Side-chain swaps in a nanobody against an HTH cro/C1-type domain-containing protein

Target, an HTH cro/C1-type domain-containing protein from Erysipelotrichales: MQLTLKAWRVNSGLTIAEVAEKLGKTERTIQNWESGTTIPDKGNLDSLAEIYKTTIDHIFLADNHALSERYDLYK

Starting nanobody, numbered sequentially along the chain like the target: QVQLVESGGGSVQAGGSLRLSCAASGVTGEIEDMGWFRQAPGKQREFVAAIWVSDGSTYYADSVKGRFTITRDNAKNTMYLQMDSLKPEDTAVYYCNANIKINDDELLPYWGQGTQVTVSS

All structures and binding effects here were computed and would need confirming by experiment.

Mutant 1. Against the target, the E32->Y variant was predicted to perform worse than the baseline, at this point the starting nanobody. Binder E32, in CDR1, had sat near the like charge of target D41. Tyrosine removed that charge, but the mutant could not be placed reliably on the target, so there were no contacts to explain the decline. The baseline was kept.

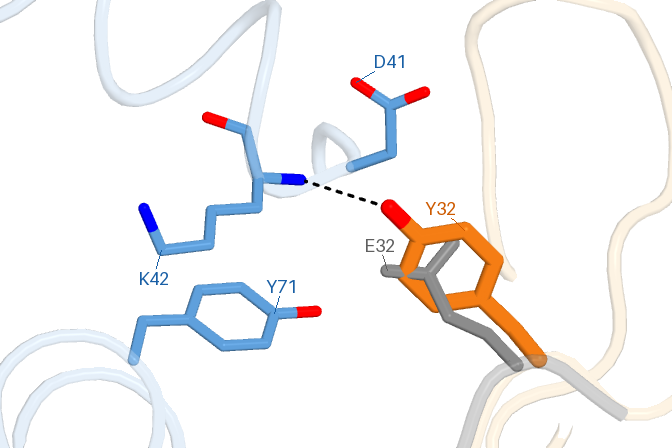
E32->Y with target D41, K42 and Y71, showing the old side chain in gray, the new one in orange and target residues in blue. Throughout, dashed lines are the polar contacts of just the one model drawn; some don't hold up in repeat predictions, and the text doesn't count them.

Mutant 2. The W52->M swap in CDR2 was neutral for predicted affinity. The tryptophan had rested against target Y71 and Y74, whereas methionine only grazed target K42. Giving up those aromatic contacts at no evident cost suggested that the large ring contributed little overall. The baseline did not change.

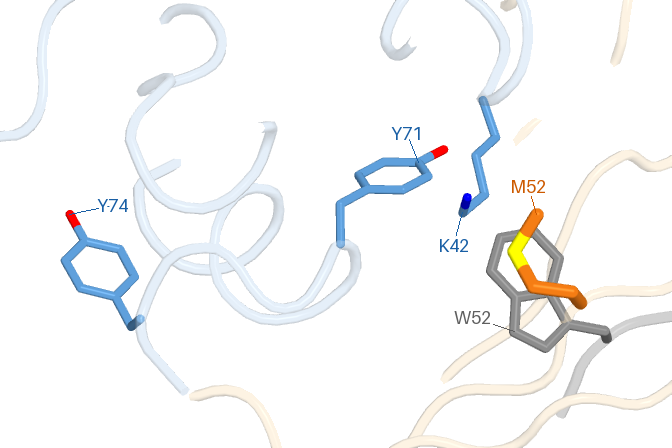
W52->M with target K42, Y71 and Y74.

Mutant 3. When N99->L + P109->S were introduced into CDR3, predicted binding improved. Binder N99 had only skimmed target I39, L67 and R70, while leucine settled against the helical target residues R70 and Y71. P109 had made no lasting contact, and serine just reached target I39. Binder D33 also gained a hydrogen bond to target Y74. Leucine suits an aromatic ring and the hydrocarbon stem of an arginine, but neither swap was tested alone, so the gain belonged to the pair. Both entered the baseline.

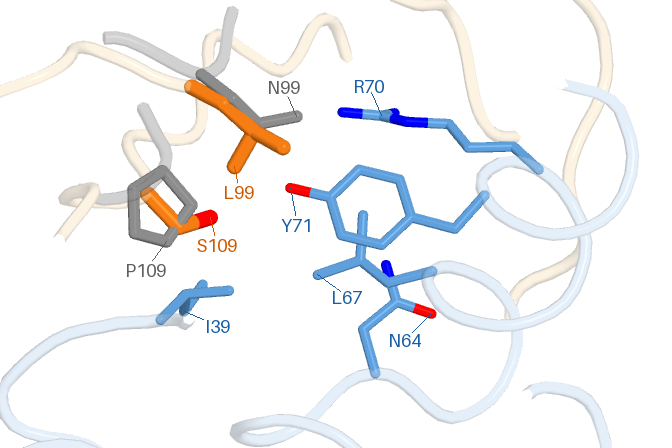
N99->L + P109->S with target I39, N64, L67, R70 and Y71.

Mutant 4. The E32->L variant was predicted to bind less well than the baseline. Glutamate had lightly contacted target D41, K42 and Y71, and leucine kept no persistent contact. Binder D33 and N97 closed against target R70, and binder W111 against target A66, but binder F47 lost its contact with R70 and binder L99 lost target Y71. Simply removing the negative charge near D41 was apparently not enough. The swap was dropped.

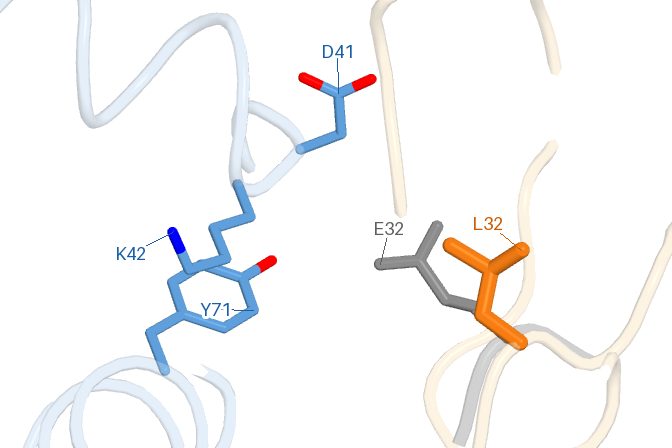
E32->L with target D41, K42 and Y71.

Mutant 5. The E32->Y swap, now made alongside L99 and S109, enhanced predicted affinity. In place of glutamate's glancing contacts, tyrosine lay against target D41 and Y71 and hydrogen-bonded to the backbone of target K42. Binder D33 gained packing with target R70, while binder L108 lost it with target T38. A ring with a polar tip plausibly suited this partly aromatic, partly polar patch. The same swap had hurt in mutant 1, so its value seemed to depend on the intervening CDR3 changes. Y32 was carried forward.

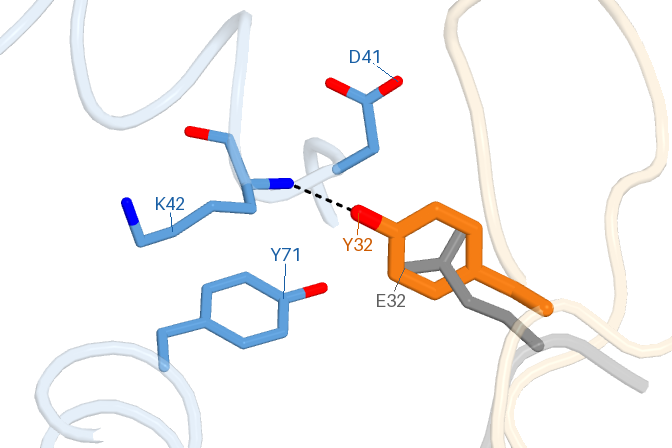
E32->Y with target D41, K42 and Y71.

Mutant 6. With E106->M in CDR3, predicted binding declined sharply. The glutamate had fitted against target T29 and T38 and formed hydrogen bonds with target N32 and T38. The mutant gave no dependable bound structure. Methionine is similar in length but cannot match a carboxylate as a hydrogen-bond acceptor, which probably mattered among these polar side chains. E106 stayed.

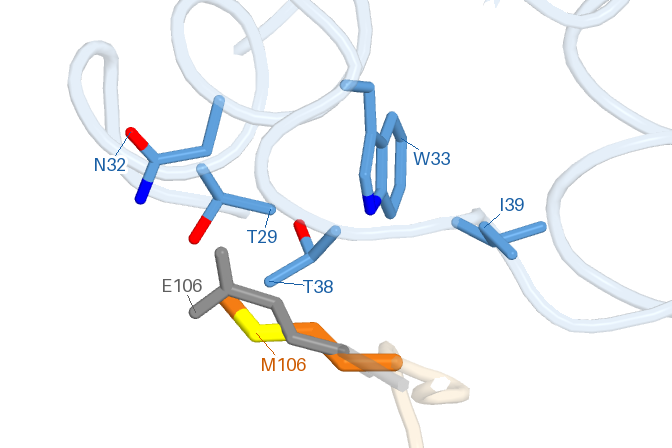
E106->M with target T29, N32, W33, T38 and I39.

Mutant 7. The K101->Y variant in CDR3 was predicted to outperform the baseline. Lysine had found no stable partner, even with the acidic target D41 in the vicinity. Tyrosine both leaned on that loop residue and hydrogen-bonded to it. Binder L108 regained target T38, and a backbone hydrogen bond between binder D105 and target W33 disappeared. The stiffer ring may have held a donor against D41 more steadily than the flexible lysine could. Y101 joined the baseline.

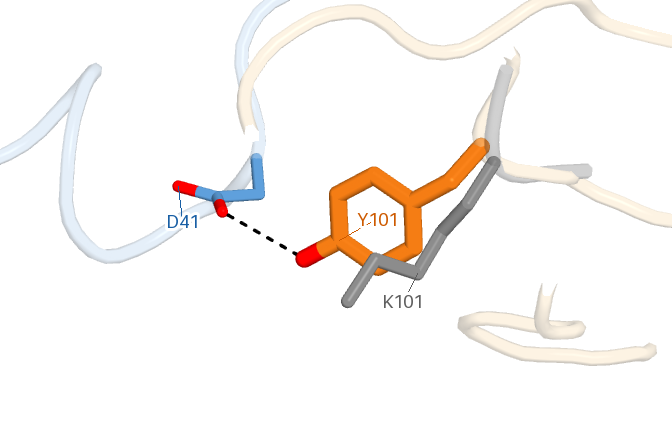
K101->Y with target D41.

Mutant 8. The L107->V swap in CDR3 reduced predicted affinity. Leucine had lain against target I39 and D41, with a main-chain hydrogen bond to I39, and valine preserved all of this. The contacts therefore did not explain the loss, although a shorter side chain might have filled the space less snugly. L107 was retained.

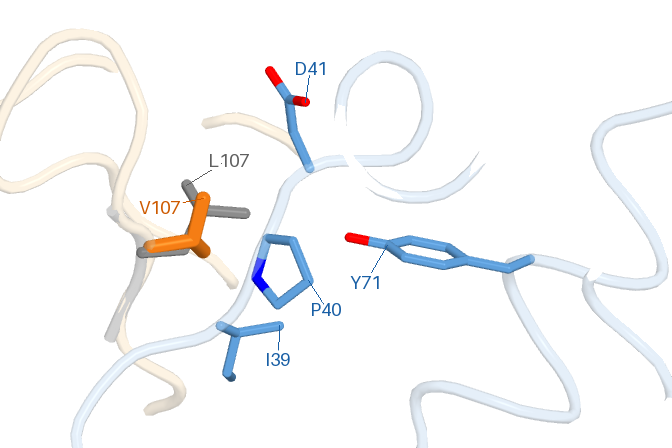
L107->V with target I39, P40, D41 and Y71.

Mutant 9. When W52->V was introduced, modelled binding improved. In this baseline the tryptophan made only marginal contact with target Y74 and K75, at the end of the chain, whereas valine sat firmly against Y74. Since methionine had been neutral in an earlier background, the benefit seemed to come from a compact, branched shape and not merely from losing the ring. V52 became part of the baseline.

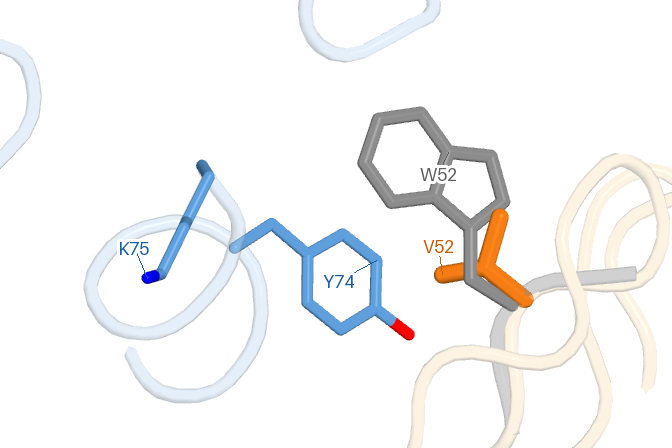
W52->V with target Y74 and K75.

Mutant 10. The Y32->D variant fared worse than the baseline in the predictions. Tyrosine's close fit with target D41 and Y71 dwindled to faint contact, and the hydrogen bond to the target K42 backbone was gone. Aspartate was probably too short to span the patch, and it brought a negative charge back near D41. Y32 stayed.

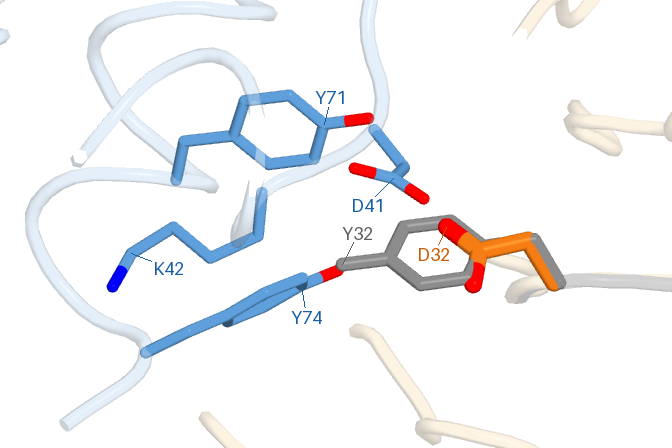
Y32->D with target D41, K42, Y71 and Y74.

Mutant 11. The D105->K swap in CDR3 greatly reduced predicted affinity. Aspartate had formed a salt bridge with target K25 and a hydrogen bond with target N44. Lysine still lay against K25, but had neither bond and now set positive charge against positive charge. The disturbance also spread: binder Y32 lost its packing with target D41 and its bond to the target K42 backbone, and binder F47 parted from target R70. Charge repulsion was the likely trigger, and the swap was discarded.

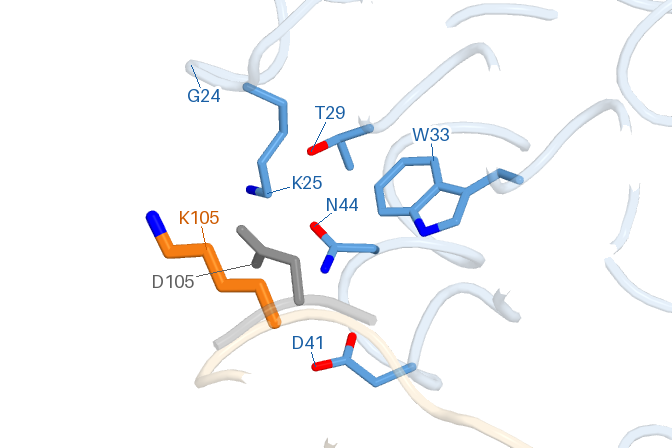
D105->K with target G24, K25, T29, W33, D41 and N44.

Mutant 12. When L107->V was introduced into the baseline that now carried V52, predicted binding again declined. Valine kept the main-chain hydrogen bond and side-chain contact with target I39, but this time fell short of target D41. Binder L99 picked up a contact with target L67. Taken with mutant 8, this suggested that leucine's extra length was useful, though loss of the D41 contact could not account for both results. The baseline was unchanged.

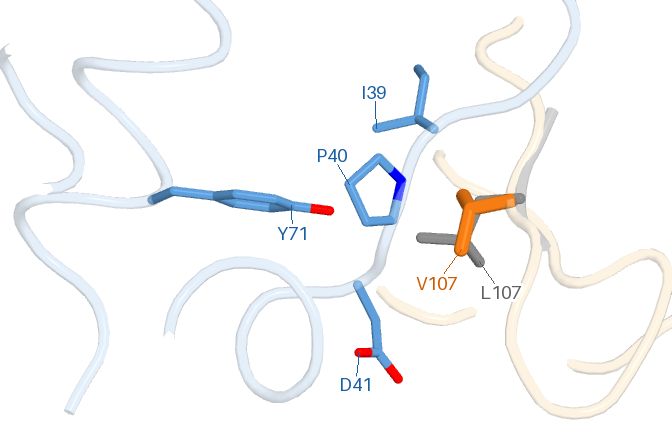
L107->V with target I39, P40, D41 and Y71.

Mutant 13. The Y32->D + V52->R variant was predicted to perform far worse than the baseline. The swaps removed the tyrosine that had engaged target D41, K42 and Y71 and the valine that had met target Y74, and no trustworthy arrangement of the complex emerged. Y32->D alone had done less harm, so a long, charged arginine at 52 probably added to the damage, although it was never tested by itself. Neither swap was kept.

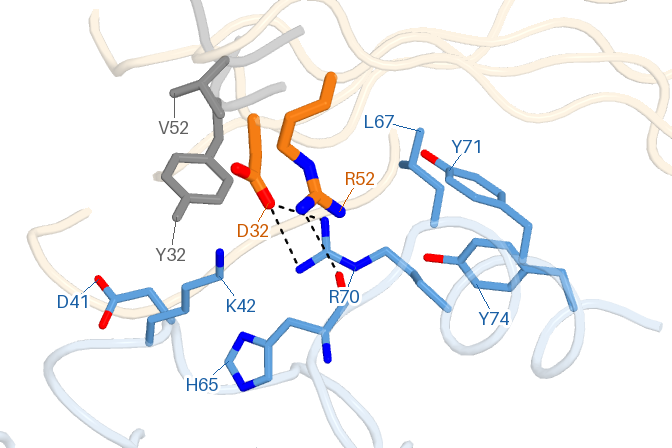
Y32->D + V52->R with target D41, K42, R70, Y71 and Y74 among the residues drawn.

Mutant 14. The V52->T swap left predicted affinity about the same. Threonine has nearly the shape of valine, with a hydroxyl replacing a methyl group, and it rested on target Y74 as valine had. Shape thus seemed to matter more here than a purely nonpolar surface. The baseline kept V52.

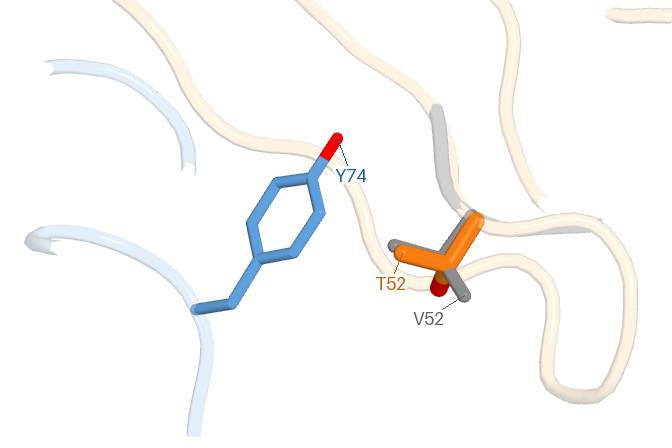
V52->T with target Y74.

Mutant 15. With S109->A in CDR3, computed binding held steady. Serine had brushed target I39 and N64, and alanine brushed target I39 and D63. New contacts between binder F47 and target E69 and between binder L99 and target L67 brought no clear benefit. The hydroxyl appeared dispensable at this peripheral position, and S109 remained.

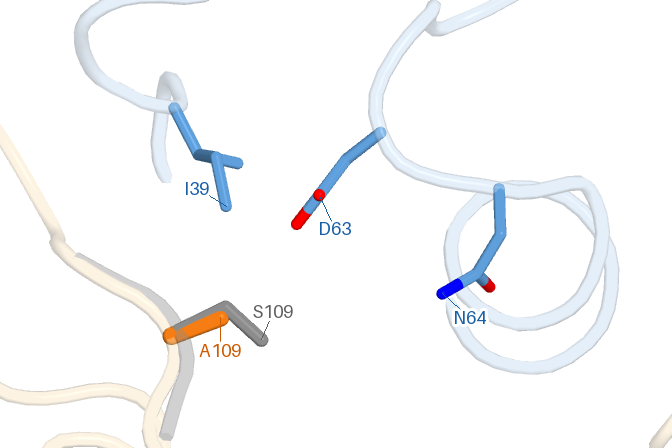
S109->A with target I39, D63 and N64.

Mutant 16. The D33->E variant in CDR1 was predicted to bind far less well than the baseline. Glutamate kept aspartate's salt bridge with target R70 and hydrogen bond with target Y74, but its packing moved from Y74 to R70. Binder Y32 and L99 both lost target Y71 and binder A50 lost Y74, while L99 gained target L67. The extra methylene probably preserved the polar bonds at the cost of pushing neighboring residues off the target's tyrosines. D33 was retained.

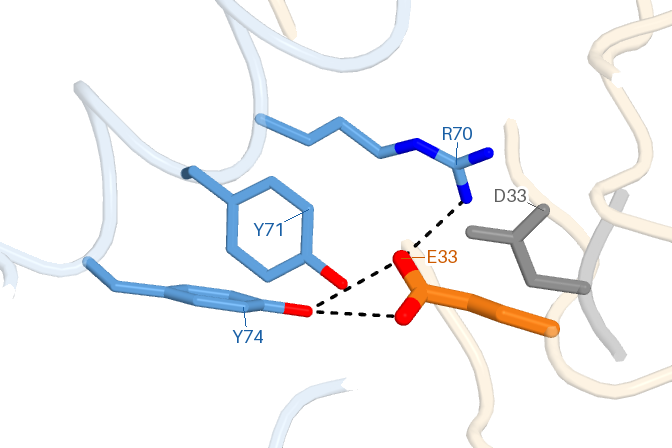
D33->E with target R70, Y71 and Y74.

The best design overall was mutant 9, carrying E32->Y + W52->V + N99->L + K101->Y + P109->S. It was predicted to bind far better than the starting nanobody, with a confidently modelled interface.

Final sequence: QVQLVESGGGSVQAGGSLRLSCAASGVTGEIYDMGWFRQAPGKQREFVAAIVVSDGSTYYADSVKGRFTITRDNAKNTMYLQMDSLKPEDTAVYYCNALIYINDDELLSYWGQGTQVTVSS

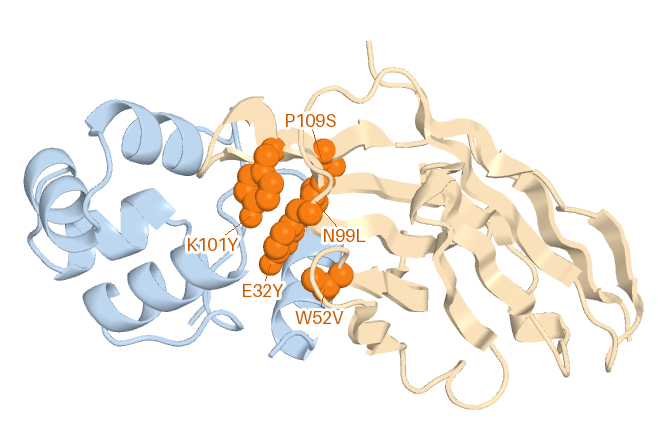
The whole final complex, with the target in pale blue, the binder in pale orange and side chains that differ from the start as orange spheres.

For this target, the predictions favored three acidic anchors on the binder: D33 facing target R70 and Y74, D105 facing target K25 and N44, and E106 facing target N32 and T38. Around target D41 they favored tyrosines at binder positions 32 and 101, which offered both packing and hydrogen bonding, though Y32 helped only once L99 and S109 were present. Leucine at 107 was preferred against target I39 and D41, and leucine at 99 covered target R70 and Y71. Position 52 suited a small branched residue, valine or threonine, against target Y74, and position 109 accepted serine or alanine.

The rest of the modelled interface was never varied. It comprised binder F37 and F47 from the framework against the target helix bearing A66, R70 and L73, binder A50 and Y59 against target Y74, binder N97 bonded to target R70, and binder L108 against target T38.

The predictions disfavored lengthening D33, reversing the charge at 105, replacing the carboxylate at 106 with a nonpolar group, shortening L107, putting an acidic residue or leucine at 32, and probably arginine at 52. Side-chain length appeared to matter alongside chemistry, since even the conservative swaps at 33 and 107 weakened predicted binding.